Changing a minibinder against an archaeal zinc-ribbon protein

The target was a zinc-ribbon domain-containing protein from unclassified Candidatus Bathyarchaeota, possibly one domain of a larger chain.

Target sequence: MVNLLSRDVLDYVAVRNPELEWGYEPTGEMSVVIRKRGLLGSRAKKYIFDEIGSYVLRLLDGKRTLREVAHMLASTRGMNIEEAERALVKYVEKLKERGLISLLPHKAVKTCVSCGAEIPSNAFYCPYCGAKQP

Starting minibinder, 89 residues: SERERRARRLIKEFKEQVPEIMEAAGLGEFDEADRLLMMHYEETRRKLPPRDRERLRRVKEIMKANIIEARKEWEREERERRGGGRRRQ

Co-folded model of the target and the binder:
């Protein structure tokens, strides 16, 4: 039997497409400017994200899984975790379809800088030798 | 010795629970991470001769430090993301 949870989109990492012109509005929302070639030269169209969408986009920096993003979203917004996961997956799928983000496999482990042991990627101290990690 | 090999095996088995504990911490489930840590710690401690318990306690303290740092990082990021949409004077 295949464990579908290990292939869940929530186990991926998302990162905003760095080639796009990401910015912030004076009121704090995230925005993106997309430039397209038109008949009269380059044309720019700005898309502005709502408060919740902006919050999520700030977290899509390649540092955490979408499952971790969903938990932070649920905690911050007072949502049920299952609701947050469904909303996040739906939103992320739209972002990916529009070319705004990329999904990458999560690297769950790293190498201890002192003893070389394989340790969780989010460890601050090596469980084997005690050395602080960068 | 046979006793030393058994103690090493038990401590190794305890350390194999580290990924589950750190996964919970990554999800912001810090009370669950601590519960898992203490559950595995006490379970292993009962099986160890008293002379070997200090080695186990040291690993437990490293893991508590990891949970503490994960909570600090979570709280910092939550604060930054919440406030990042506002301009301050």
């Amino acid at each position: 039997m295949v464990n579908l949870l290990s292939r869940d989109v929530l186990d991926y990492v998302a990162v905003r497409n760095p080639e796009l012109e990401w910015g912030y509005e004076p009121t704090g929302e995230m925005s993106v400017v997309i430039r397209k070639r038109g008949l009269l030269g380059s044309r720019a169209k700005k898309y502005i994200f709502d408060e919740i969408g902006s919050y999520v986009l700030r977290l899509l920096d390649g540092k955490r899984t979408l499952r971790e993003v969903a938990h932070m979203l649920a905690s911050t917004r007072g949502m049920n975790i299952e609701e947050a996961e469904r909303a996040l997956v739906k939103y992320v799928e739209k972002l990916k379809e529009r070319g705004l983000i990329s999904l990458l496999p999560h690297k769950a482990v790293k190498t201890c800088v002192s003893c070389g042991a394989e340790i969780p990627s989010n460890a601050f101290y090596c469980p084997y030798c005690g050395a602080k990690q960068p | 010795s046979e006793r030393e090999r058994r103690a090493r095996r038990l401590i190794k088995e305890f350390k194999e629970q580290v990924p589950e504990i750190m996964e919970a911490a990554g999800l912001g489930e810090f009370d669950e991470a601590d519960r898992l840590l203490m559950m595995h710690y006490e379970e292993t401690r009962r099986k160890l001769p008293p002379r070997d318990r200090e080695r186990l306690r040291r690993v437990k303290e490293i893991m508590k430090a990891n949970i503490i740092e994960a909570r600090k990082e979570w709280e910092r990021e939550e604060r930054e993301r919440r406030g990042g949409g506002r301009r301050r004077q």

The starting design sat across two target patches. Binder K15, V18 and M22 in helix 1, with I62, M63, A65, N66 and E69 in helix 3, covered the loop-rich stretch from target P120 to G130. Binder L27, W74, E77 and R81 met a mostly helical surface that included target Y55, R64, H71 and M72. All structures and binding outcomes here were computed, and none was measured. Each trial was compared with the parent, the best design up to that point.

1. N66R made the modelled interaction far weaker. Binder N66 had hydrogen-bonded to the backbone of target F124 and Y125 while resting against Y125, whereas the variant could not be placed reliably. Arginine was probably too long to reproduce the close fit of a short amide, and it was discarded.

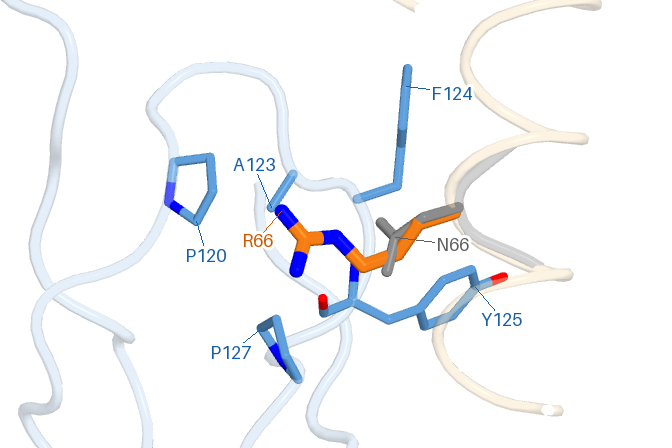
N66R overlaid on the parent's pose near target F124 and Y125, with the old side chain gray, the new one orange and target residues blue. In every panel, a dashed line is a polar contact in that particular model; some don't hold up in repeat predictions, and the text doesn't count them.

2. L27I with I62Q weakened the modelled interaction greatly. Binder L27 had lain against target R67, E68 and H71, and I62 against Y125 and G130. No dependable pose emerged. Either the shifted branch point at 27 or the polar amide at 62 could have spoiled the packing, and neither was kept.

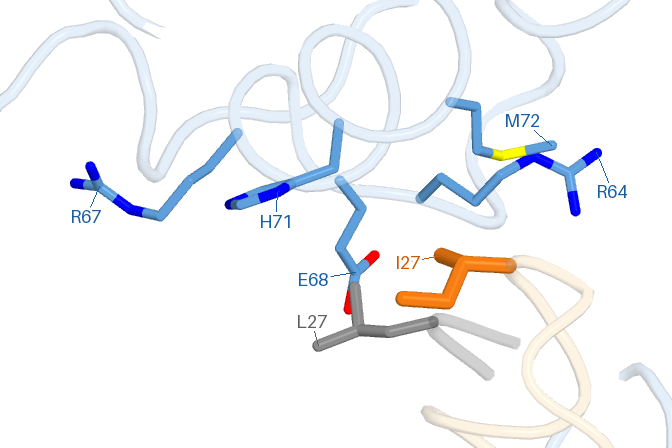
L27I beside target R67, E68 and H71.

3. With L27N and R87M, the modelled interaction got weaker. Binder N27 still touched target H71 but lost R67 and E68, while M87 settled against target Y24, which arginine had only grazed. Losing leucine's nonpolar surface may have outweighed that gain. The parent stayed.

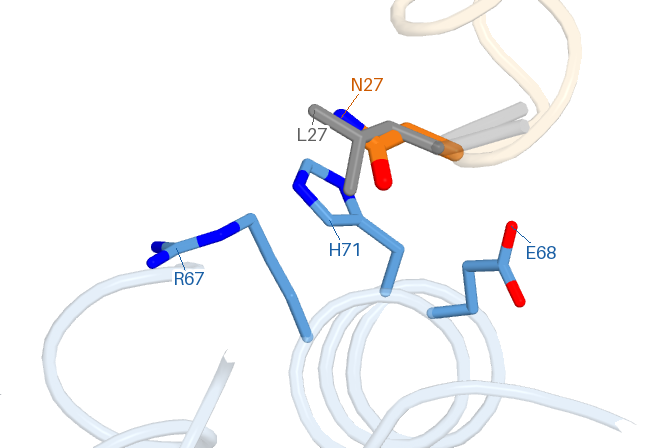
L27N with target R67, E68 and H71.

4. V18F strengthened the modelled interaction. Valine had touched target P120 and P127; phenylalanine kept both and reached A123. Binder P19 also gained contact with P120, although binder E69 lost Y125. Aromatic rings pack well against prolines, and this one probably filled the space more completely. The variant became the parent.

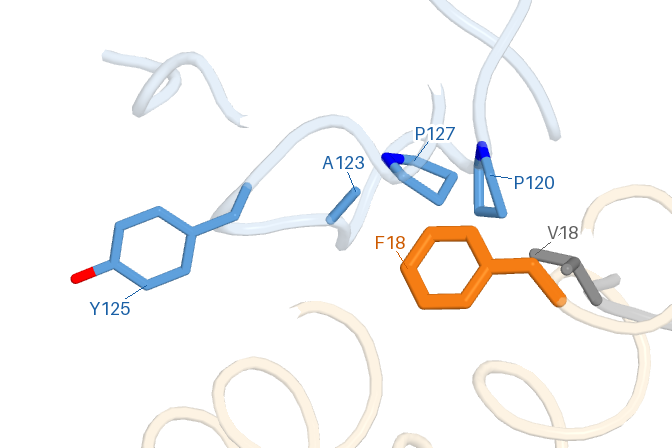
V18F among target P120, A123, Y125 and P127.

5. A65L and E77A together left the modelled interaction about the same. Binder L65 lay on target Y125 as alanine had, and A77 kept contact with target M72 while giving up the salt bridge to R64. That bridge may have mattered little, unless the larger leucine offset its loss. Neither change was adopted.

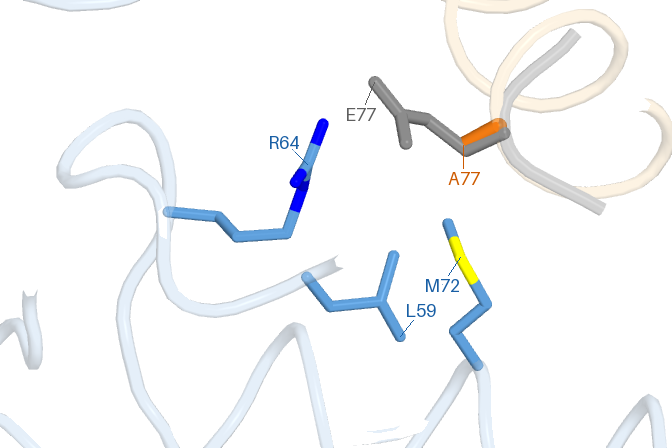
E77A near target L59, R64 and M72.

6. E69D made no appreciable difference to the modelled interaction. The shorter acid kept the binder's contact with target F124 and added both packing and a hydrogen bond with Y125. These extra contacts brought no evident benefit, so E69 remained.

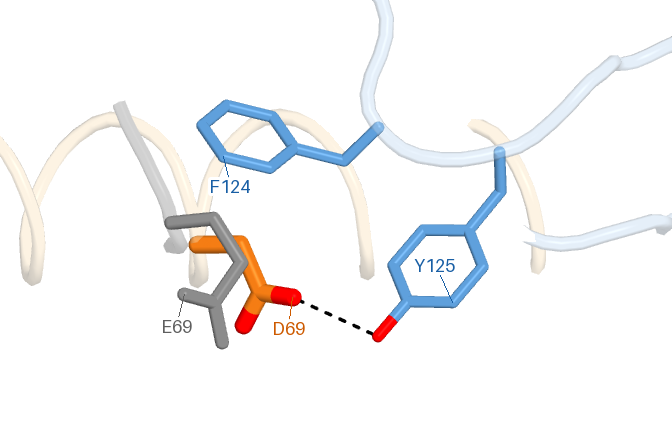
E69D beside target F124 and Y125.

7. The pair F18Y and E73Q produced a far weaker modelled interaction. Binder Y18 kept phenylalanine's three partners and hydrogen-bonded to the backbone of target Y125, while Q73 lost a glancing contact with target R64. Elsewhere, binder M63 and E77 lost their packing on P127 and M72, though binder E29 and R82 gained contacts with H71 and T76. Accommodating the hydroxyl may have shifted the binder, but E73Q could also have been responsible. Both were dropped.

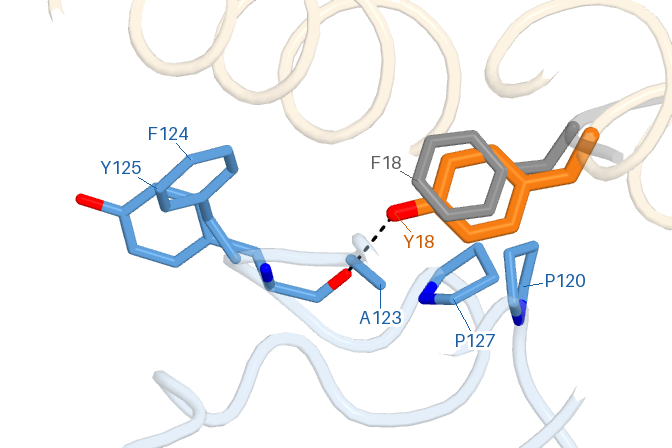
F18Y among target P120, A123, Y125 and P127.

8. After R88Y, the modelled interaction was essentially unchanged. Neither side chain at this position in the binder's tail held a lasting contact with the target, so the ring presumably had little to contribute. The parent was retained.

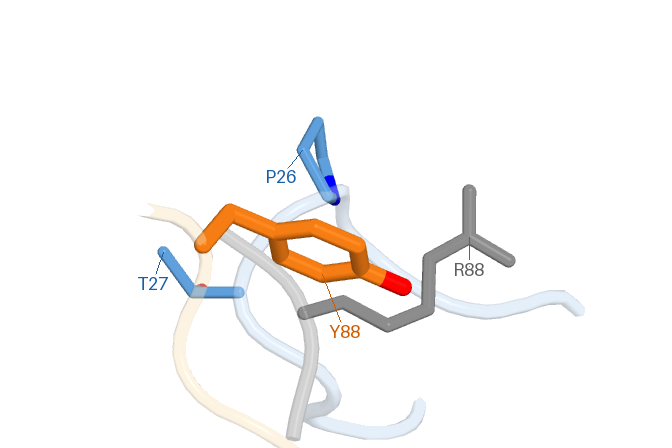
R88Y with target P26 and T27.

9. Combining N66W and A70I left the modelled interaction much weaker, with no trustworthy pose. Binder A70 had only brushed target F124, whereas N66 had bonded to the backbone there. As with arginine, a bulky replacement for N66 was the likelier cause, although A70I was not tested alone. Neither was carried forward.

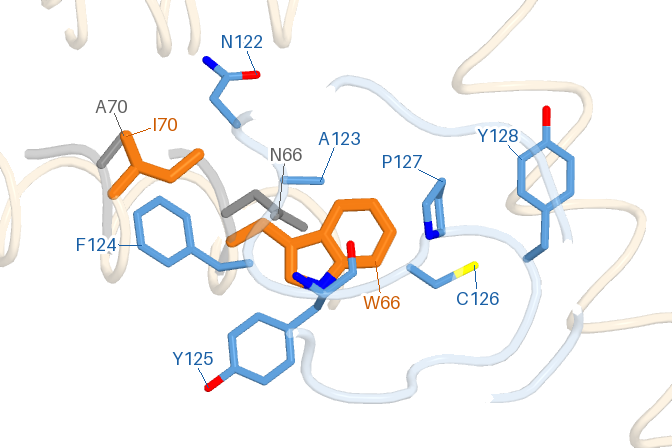
N66W and A70I overlaid on the parent's pose along target N122 to Y128.

10. W74M weakened the modelled interaction. Binder W74 had covered target H71 and M72, but methionine made no persistent contact. Binder E77 also lost M72, while binder E29 gained a hydrogen bond to H71. The broad indole ring apparently spanned a surface that a slender chain could not, and it was kept.

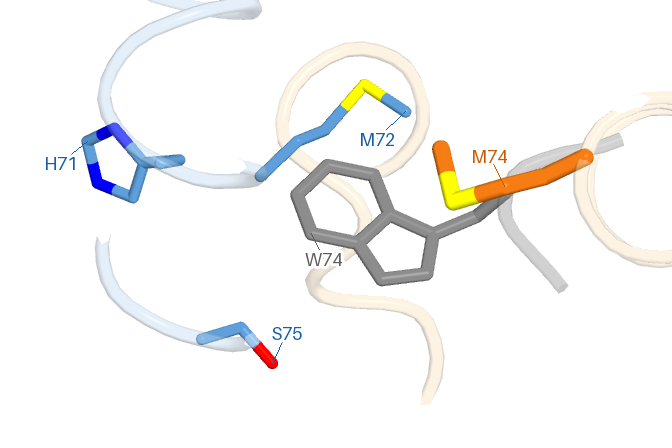
W74M near target H71, M72 and S75.

11. The modelled interaction also got weaker with E29R. Glutamate in this binder loop had scarcely reached target H71, whereas arginine formed a hydrogen bond to it. The contacts did not explain the decline, and the change was set aside.

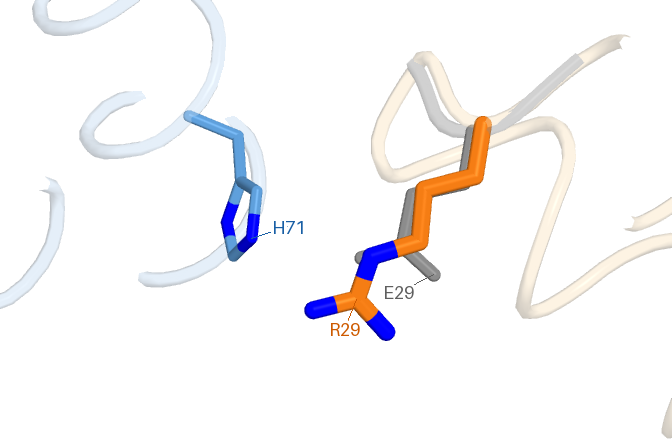
E29R beside target H71.

12. K15L together with P19L made the modelled interaction stronger. Binder K15 had touched only target Y128, and leucine added P127. L19 lay against target P120 as proline had, and binder I62 gained contact with P127. The leucines plausibly extended the nonpolar cover around F18, and removing a proline may have steadied helix 1. Their shares could not be separated, and both entered the new parent.

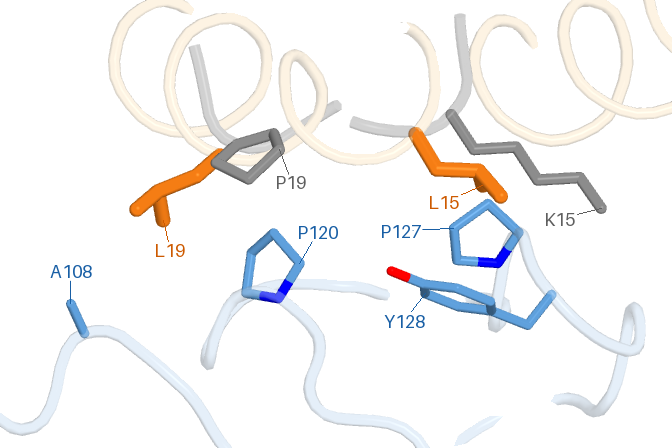
K15L and P19L with target A108, P120, P127 and Y128.

13. F18M with N66F caused a large weakening of the modelled interaction, and the binder's placement became uncertain. The pair removed both the ring lying on target P120, A123 and P127 and the amide that bonded to the F124 and Y125 backbone. Either loss might have sufficed, so the parent stood.

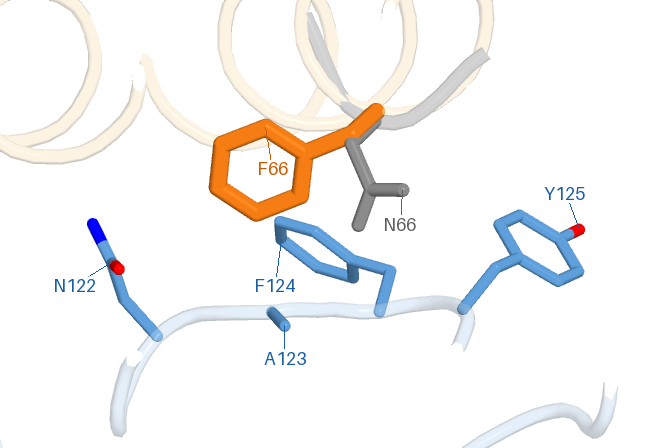
N66F overlaid on the parent's pose near target N122, A123, F124 and Y125.

14. Under L15Q and W74L, the modelled interaction became far weaker. Binder Q15 kept target Y128 but traded packing on P127 for a hydrogen bond to its backbone. L74, like methionine earlier, failed to stay against target H71 and M72. Binder I62 lost Y125 and P127, and M63 lost P127, suggesting that both patches had loosened. The pair was discarded.

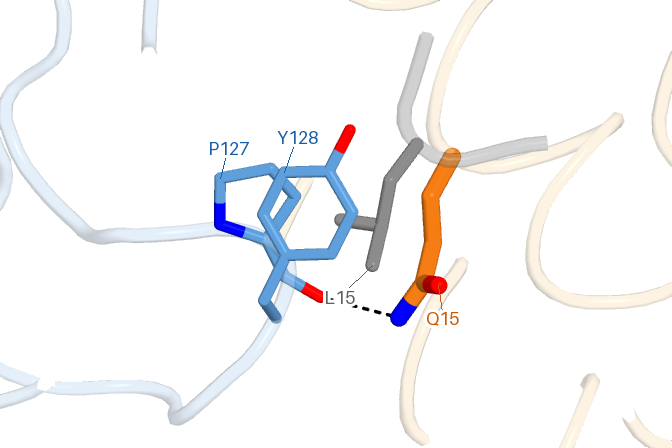
L15Q beside target P127 and Y128.

15. A70M kept the modelled interaction roughly level. Methionine packed against target N122 and F124, where alanine had just skimmed F124, while binder R81 lost contact with target R58. There seemed to be room for a longer side chain but no net reward, and A70 stayed.

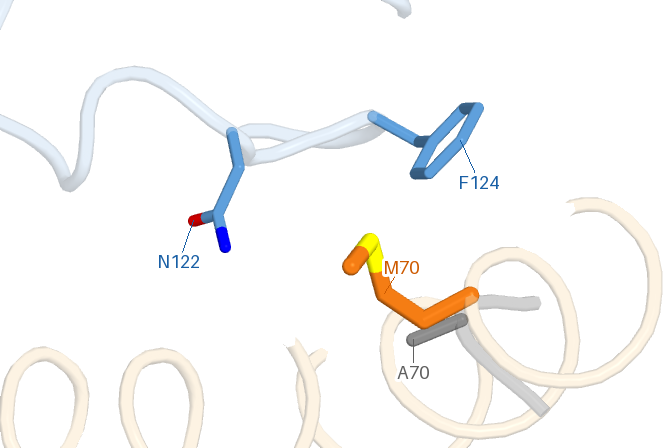
A70M against target N122 and F124.

16. L19P and E42R gave a weaker modelled interaction. Binder P19 still touched target P120, and position 42 in helix 2 had no regular target contact before or after. This hinted that leucine at 19 helped through its fit or its helix preference, although an indirect effect of the charge reversal remained possible. Neither change was retained.

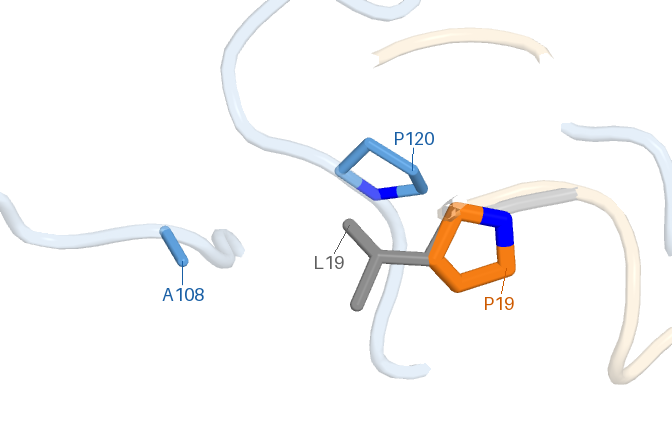
L19P near target A108 and P120.

17. With M22P and L27Q, the modelled interaction weakened sharply and no convincing pose remained. Binder M22 had packed on target P120 and N122 and made a backbone hydrogen bond to N122. Proline could have distorted helix 1 there, while glutamine put a polar group where L27 had met target R67, E68 and H71. Both were dropped.

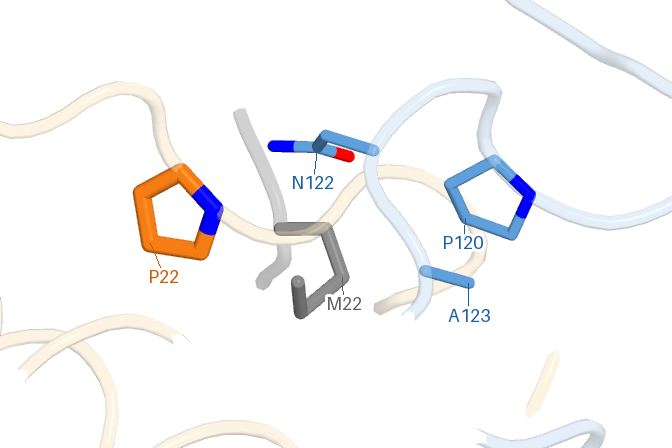
M22P overlaid on the parent's pose near target P120, N122 and A123.

The best design overall came from trial 12 and carried K15L, V18F and P19L. Its interface was predicted with confidence, and its modelled interaction was far stronger than that of the starting design.

Final sequence: SERERRARRLIKEFLEQFLEIMEAAGLGEFDEADRLLMMHYEETRRKLPPRDRERLRRVKEIMKANIIEARKEWEREERERRGGGRRRQ

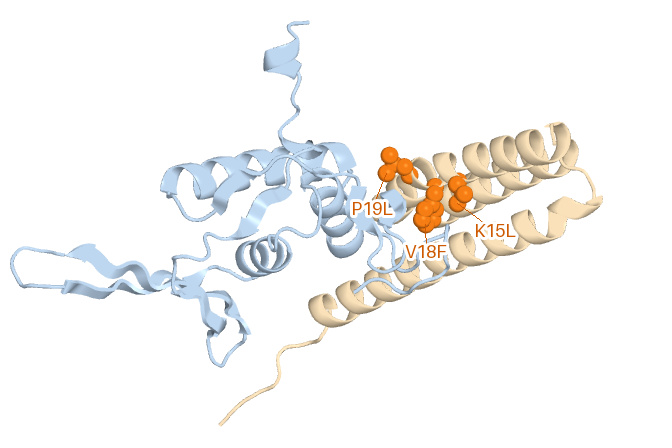
The final complex, with the target pale blue, the binder pale orange and the side chains that differ from the start as orange spheres.

For this target, the predictions favored nonpolar cover over P120, A123, P127 and Y128, supplied by phenylalanine at binder position 18 and leucines at 15 and 19. They also favored the small amide of binder N66 against the F124 and Y125 backbone, and the broad ring of binder W74 over target H71 and M72. Binder M22, L27 and I62 appeared worth preserving as hydrophobic contacts, although each was only changed alongside another residue.

The predictions argued against bulky side chains at binder position 66, smaller aliphatic ones at 74 and arginine at 29. With less certainty, they disfavored polar groups at 15, 18, 27 and 62 and proline at 19 or 22. The changes tried at 65, 69, 77 and 88, and methionine at 70, made little difference. An added hydrogen bond was never enough to strengthen the modelled interaction; the gains came with fuller nonpolar packing around the target's two prolines.